# A nanobody interface on citrate lyase acyl carrier protein

The target is a bacterial citrate lyase acyl carrier protein, the small subunit that carries acyl intermediates during citrate cleavage. The site combines a largely acidic helical surface with a neighboring strand and loops. The binder is a 126-residue nanobody. All structures here are computed, and the effect of each mutation is inferred from a predicted complex rather than measured.

Target sequence: MKITKTGEAGREEKGDIYVKIEPASEGTGLKIDLTSSVERLYGERIRQTILDVLEEFGVEDAHVTAIDHGALDFVIRARVEAVLTYYSREEVSI

Starting nanobody: QVQLVESGGGLVQAGGSLRLSCAVSGRDFDLFALGWFRQAPGKEREFVAGIRWSGTKRYVADSAKGRFTISRDNAKNSVYLQMDSLKPEDTALYYCAASLKWSRKLIGKPSFYDYWGQGTQVTVSS

Backbone model:
Amino acid sequence: MKITKTGEAGREEKGDIYVKIEPASEGTGLKIDLTSSVERLYGERIRQTILDVLEEFGVEDAHVTAIDHGALDFVIRARVEAVLTYYSREEVSI
Amino acid sequence: QVQLVESGGGLVQAGGSLRLSCAVSGRDFDLFALGWFRQAPGKEREFVAGIRWSGTKRYVADSAKGRFTISRDNAKNSVYLQMDSLKPEDTALYYCAASLKWSRKLIGKPSFYDYWGQGTQVTVSS
């Protein structure tokens, strides 16, 4: 899956995660910039969840900005999937 | 600033084992990939093994499959390369490298990595 437009989901609220996914040049890979109120304890798990969903959808190149306020794993998955599901209807890159 | 320090190299007889270590310091929370590369005299740097930092997914080059194992110790911010059944052709300078990005496709490419260690020499005698 190729990311051609910026998409967003979620909010900067307690128990939620704001997720923005932006296009990146082909061959650059996945970059994740995370800010989390629980980063020291859960930052690696949050990054793992984001990466796992991106790989499940076959995203090779993107820049993800995430701002977390204690979202549970299933919330993180739902927000990332919401952005990627928006893109899944686009068949052709421009 | 991310810093990488390799250790565990040395001289070993063919069929022997060595364990290489890569100690990671600095802002390692943003690391997504760590790779082991090797370079013999007169040859290009060659991918040996790699690991996705988050989720600890592992990849090993065909030349090392079944003989080398990559692993991670979260508590020590360290990555290891266990090398078993060593052959003289494994003789090389071994480098640890790290990236601020993740790509399954590019994990074997030296240009994908942002930080490099100084290297540790492995010499396998016959």

Numbering runs sequentially along each chain and follows no antibody scheme. On the target, the helical surface comprises Glu39, Glu44, Arg47, Gln48, Leu51, Asp52 and Glu55. Leu30 to Ile32 form the strand, and Gly27 to Gly29 and Glu60 lie in loops.

In the starting model, the binder's CDR1 and CDR2 mainly face the helical surface, while CDR3 runs along the strand and adjoining loop. Each variant is built on the incumbent, the best design so far, and compared with it. Mutations always refer to the binder.

## The CDR3 margin and the CDR2 charges

The first variant carries G108K, and its predicted binding is far worse. Gly108 in CDR3 has no persistent target contact, yet with lysine there the complex cannot be modelled reliably. The contacts do not explain this, though the loop may need the backbone freedom of glycine.

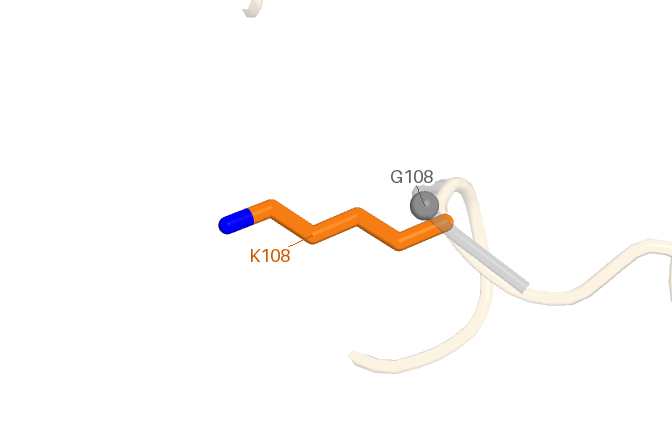
G108K in close-up, with the old residue gray and the new one orange; target residues, blue in these views, are too distant to appear. The close-ups each come from a single predicted structure, whose polar contacts are dashed; the text goes by what most predictions agree on, which may be fewer bonds.

Next to the incumbent, the L100F+L106Y variant is predicted to bind the target less well. Both positions are in CDR3. Tyr106 rests against target Gly27 as leucine did, and Phe100 trades a faint contact with target Lys31 for one with Leu30. Binder Lys105 gains a salt bridge to target Glu26, but binder Lys101 loses its packing against Lys31. The bulkier rings may shift the loop, although neither can be singled out.

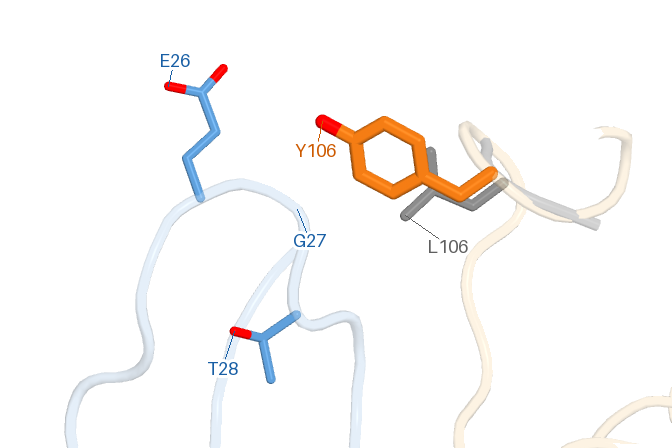
L106Y beside target Glu26, Gly27 and Thr28.

Applied to the incumbent, R52N+L106Y strongly disfavors binding in the prediction. Arg52 in CDR2 normally lies against target Leu51 and forms salt bridges with target Asp52 and Glu55, which a short, neutral asparagine cannot reproduce. No dependable binding geometry emerges. Because the preceding variant still docked with Tyr106, suspicion falls mainly on R52N.

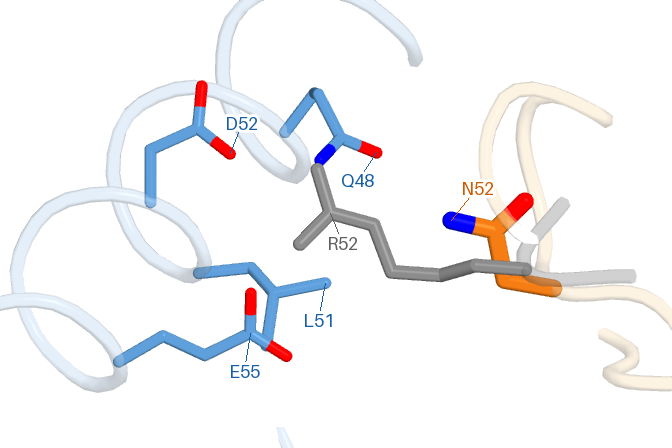
R52N with target Gln48, Leu51, Asp52 and Glu55.

## The CDR3 flank and the CDR2 turn

F112L leaves the nanobody a much weaker predicted binder. Phe112 in CDR3 brushes target Thr28 and Gly29, whereas leucine makes no lasting contact. Binder Trp102 gains packing against target Glu55, but binder Lys101 again loses its contact with target Lys31. The penalty seems large for so light a touch, suggesting that the ring also supports the shape of CDR3.

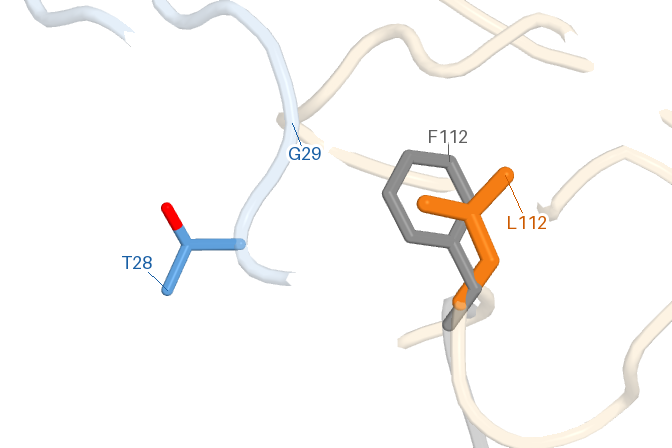
F112L next to target Thr28 and Gly29.

For G55P, computed binding worsens sharply. Gly55 in CDR2 only grazes target Gln48, and the proline variant has no reliable placement on the target. Proline restricts the backbone and removes an amide hydrogen, either of which could disturb the loop that presents the binder's Arg52 and Lys57.

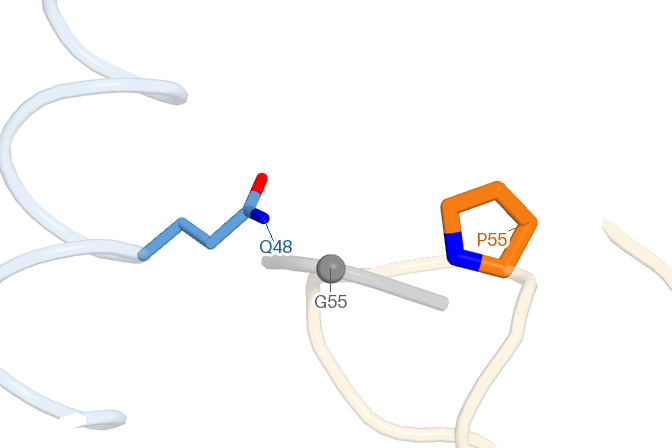
G55P near target Gln48, with the variant superimposed on the earlier design's pose.

## The acidic end of the helix

Compared with the incumbent, the variant with R52N alone is expected to bind far less well. As in the earlier pair, the model finds no convincing complex, so this mutation is sufficient for the loss. Arginine appears to suit the position in two ways: its aliphatic stem covers target Leu51, and its positive tip reaches target Asp52 and Glu55.

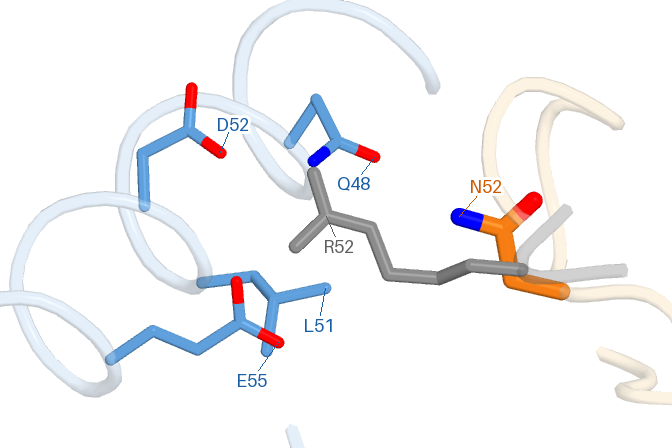
The single mutation R52N facing target Gln48, Leu51, Asp52 and Glu55.

Introducing R52V+L100P heavily disfavors predicted binding. Val52 makes only glancing contact with target Gln48 and Leu51, and the salt bridges are gone. Pro100, like leucine, just reaches target Lys31. The interface also rearranges: binder Trp53 settles against target Ile32, Arg47 and Leu51, while binder Phe32 loses Ile32 and Arg47 and binder Asp30 loses its salt bridge to Arg47. The new aromatic packing apparently does not compensate, though proline's share of the loss is unknown.

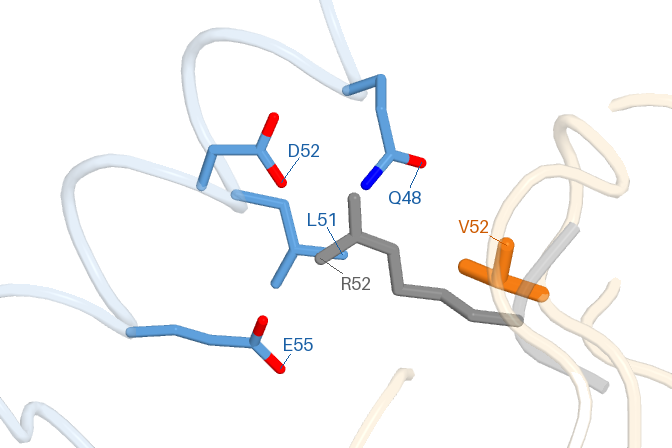
R52V opposite target Gln48, Leu51, Asp52 and Glu55.

## CDR3 along the target loop

L100H+F112R makes the nanobody a far weaker binder in the model. Leu100 lightly touches target Lys31, and Phe112 skims target Thr28 and Gly29. With polar side chains at both positions, the docking is too uncertain to assign contacts. This is consistent with the need for Phe112 suggested by F112L, but histidine may contribute.

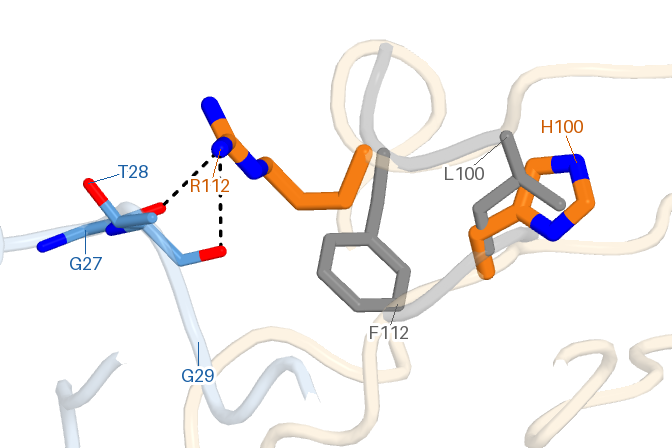
F112R and L100H with target Gly27, Thr28 and Gly29.

With L100E+L106A, predicted binding falls steeply. Glu100 keeps the marginal contact with target Lys31, but Ala106 no longer holds the contact that leucine made with target Gly27. Binder Lys101 loses its packing against Lys31, while binder Asn74 gains a hydrogen bond to target Glu44. Glycine leaves its backbone exposed to a partner's side chain, and alanine is probably too short to cover it. The pair does not isolate that effect.

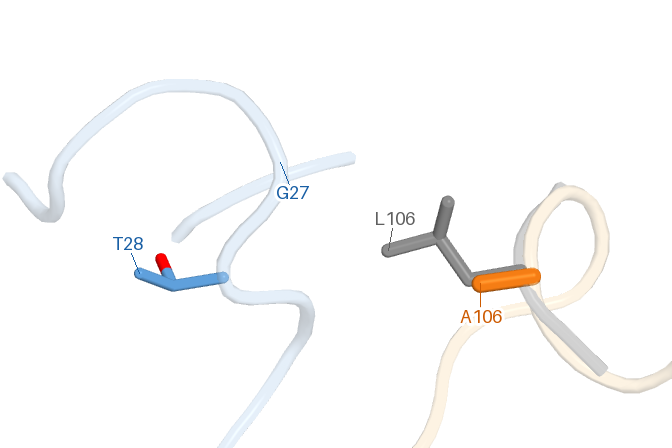
L106A beside target Gly27 and Thr28.

Set against the incumbent, the R104F+L106D variant is computed to bind much more poorly. In CDR3, Arg104 sits at the fringe of target Glu55 and Leu106 covers target Gly27, but the variant yields no trustworthy complex. Removing a positive charge and adding a negative one plausibly suits this acidic surface badly, as may the loss of leucine's nonpolar bulk.

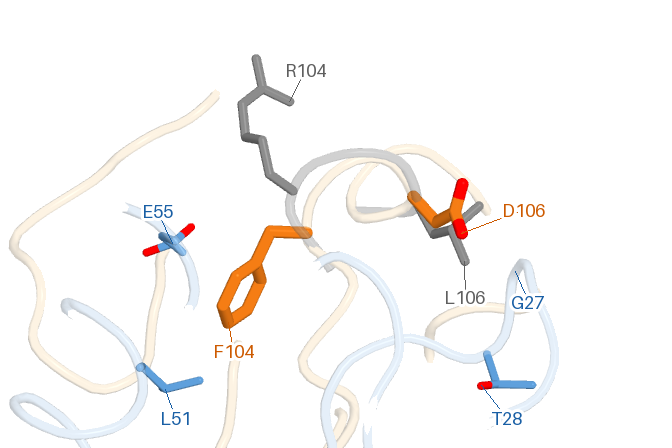
R104F and L106D, overlaid on the earlier design's pose, with target Gly27, Thr28, Leu51 and Glu55.

## CDR2 against the helix

On the same incumbent, S54M+K105R is predicted to be highly unfavorable for binding. Ser54 in CDR2 fits against target Arg47 and Gln48, and Lys105 in CDR3 has a slight contact with target Glu60. The variant's position on the target is unresolved. Since K105R preserves charge, crowding by methionine is the likelier cause, though neither mutation is tested alone.

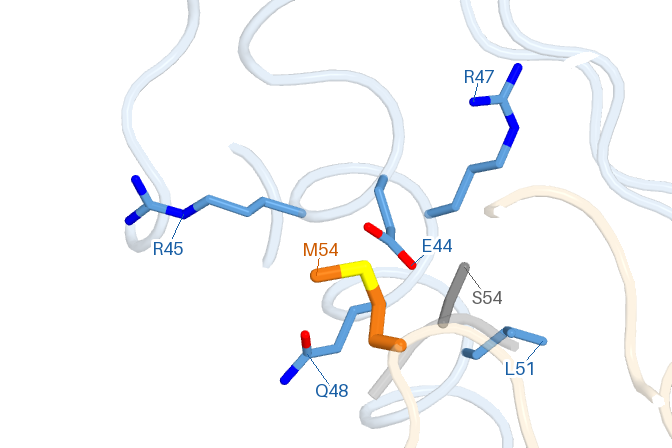
S54M, placed on the earlier design's pose, among target Glu44, Arg45, Arg47, Gln48 and Leu51.

S54A leaves the nanobody a stronger predicted binder, and this variant becomes the incumbent. Alanine nestles against target Arg47 and Gln48 just as serine did, so the gain involves no new partner. A methyl group may match the aliphatic stems of those side chains while avoiding the cost of burying a hydroxyl. Together with the methionine variant, this suggests a snug space suited to a small nonpolar residue.

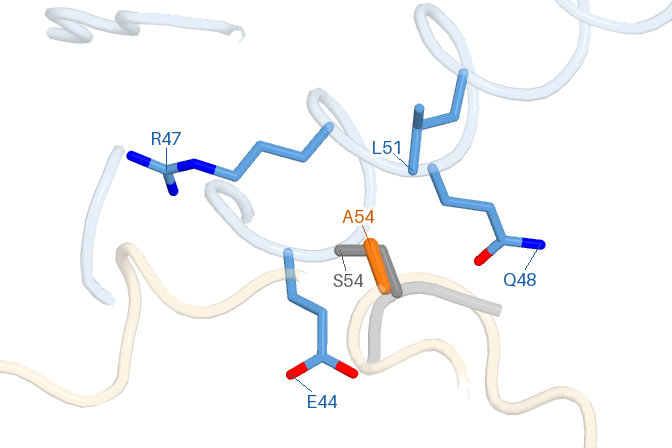
S54A with target Glu44, Arg47, Gln48 and Leu51.

When R52N+K57N is added to the Ala54 incumbent, modelled binding deteriorates greatly. The pair removes the salt bridges from binder Arg52 to target Asp52 and Glu55, and from Lys57, also in CDR2, to Glu55. No credible docking remains. R52N alone had this effect on the starting design, so the separate value of Lys57 is undetermined.

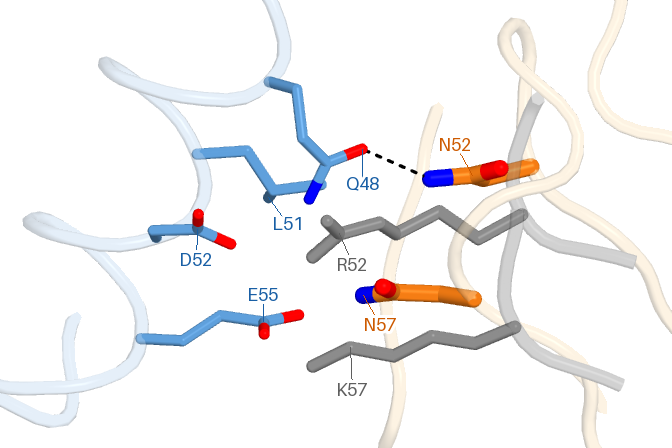
R52N and K57N across from target Gln48, Leu51, Asp52 and Glu55.

## CDR1, CDR2 and the strand contacts

Relative to the incumbent, the F29S+L100E variant is predicted to bind better, and both mutations are carried forward with Ala54. Phe29 in CDR1 has no consistent target contact, whereas Ser29 forms a backbone hydrogen bond with target Arg47. Binder Asp30 gives up its salt bridge to Arg47 but also escapes the like charge of target Glu39. Glu100 still only grazes target Lys31, without a salt bridge.

The contacts point to a CDR1 adjustment as the source of the gain, but neither mutation is isolated. The tolerance of Glu100 here also suggests that L106A drove the earlier loss with L100E+L106A.

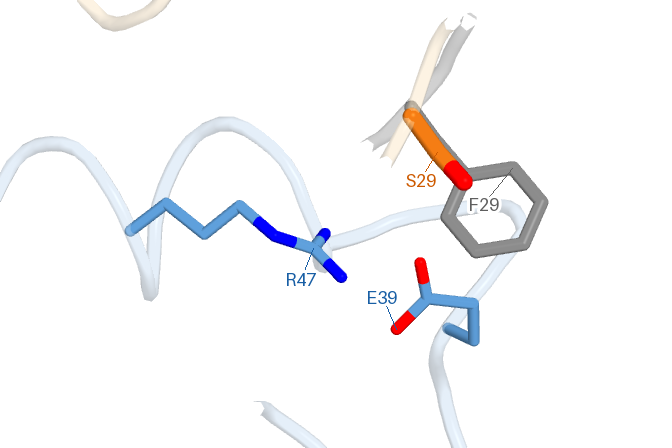
F29S near target Glu39 and Arg47.

Applied to this incumbent, R52M+K101D markedly disfavors computed binding. Methionine can supply a nonpolar stem like that of Arg52, but no charge for target Asp52 and Glu55. In CDR3, aspartate replaces the long Lys101 side chain that lies along target Leu30 and Lys31. The model cannot settle on a bound arrangement, and either change could be responsible.

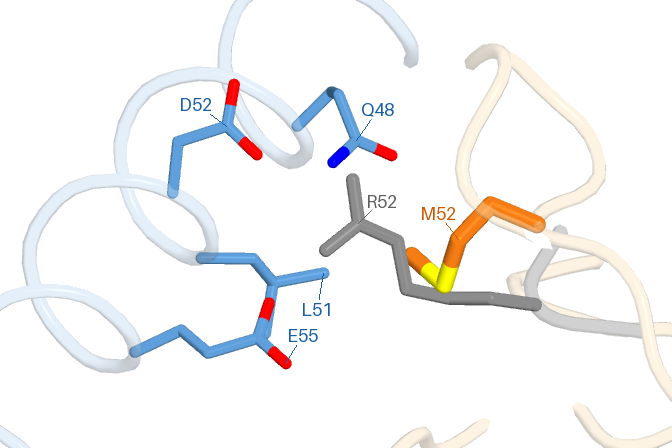
R52M with target Gln48, Leu51, Asp52 and Glu55.

G55T+K101L yields a much weaker predicted binder. Gly55 lightly contacts target Glu44 and Gln48, while threonine reaches only Gln48. Leu101 keeps the packing against target Lys31 but loses Leu30. Binder Ser29 and Ala54 both lose their contacts with target Arg47. Binder Asp30 leans on Arg47 instead and returns close to target Glu39, and binder Arg27 gains a salt bridge to Glu44. The pair thus appears to undo the improved fit around Arg47, though the two effects cannot be separated.

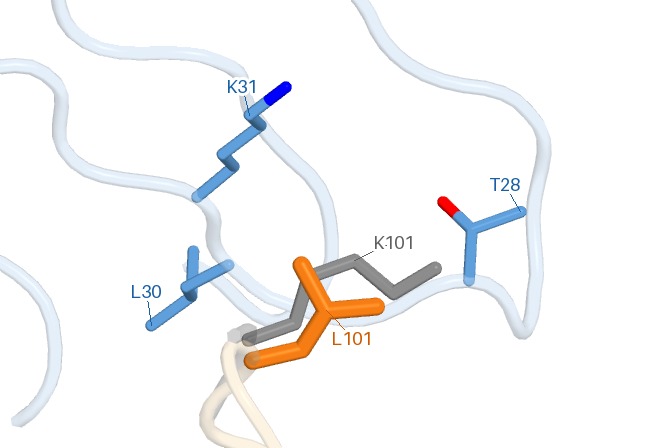
K101L alongside target Thr28, Leu30 and Lys31.

## The resulting interface

The best design overall is F29S+S54A+L100E. Its modelled interface is confident, and its predicted binding is far better than that of the starting nanobody.

Final nanobody: QVQLVESGGGLVQAGGSLRLSCAVSGRDSDLFALGWFRQAPGKEREFVAGIRWAGTKRYVADSAKGRFTISRDNAKNSVYLQMDSLKPEDTALYYCAASEKWSRKLIGKPSFYDYWGQGTQVTVSS

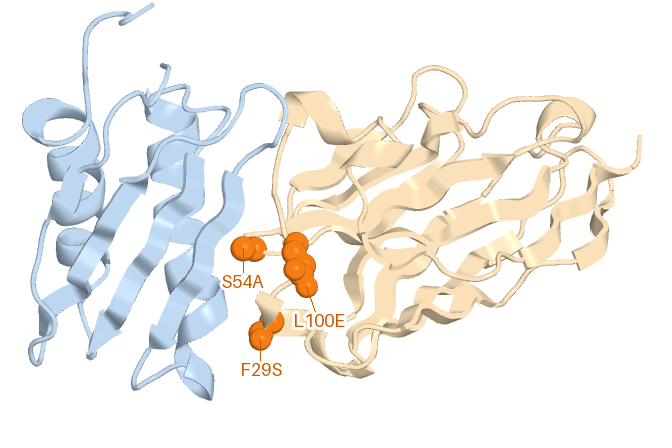
The whole final complex, with the target pale blue, the binder pale orange and the side chains that differ from the start as orange spheres.

The predictions favor a binder that meets the helix with long, positive side chains. Arg52 has the clearest support, covering target Leu51 while pairing with Asp52 and Glu55. In the final model, binder Lys57, framework Arg72 and Lys105 add salt bridges to target Glu55, Glu44 and Glu60, respectively. Around target Arg47, the preferred arrangement has a small nonpolar residue at binder position 54, a backbone hydrogen bond involving Ser29, and no binder carboxylate close to target Glu39.

Two aromatic binder residues, neither of them mutated, link helix and strand. Phe32 contacts target Ile32, Arg47 and Leu51. Trp102 lies against Leu51, hydrogen-bonds to Glu55 and pairs backbone to backbone with Leu30. Beside them, the predictions favor the long Lys101 along target Leu30 and Lys31, and leucine at binder position 106 over target Gly27.

The changes to avoid on this evidence are neutralizing binder Arg52 and, less certainly, enlarging position 54 or shortening positions 101 and 106. The predictions also favor keeping binder Gly55, Gly108 and Phe112, which contact the target little or not at all but probably hold the binding loops in shape.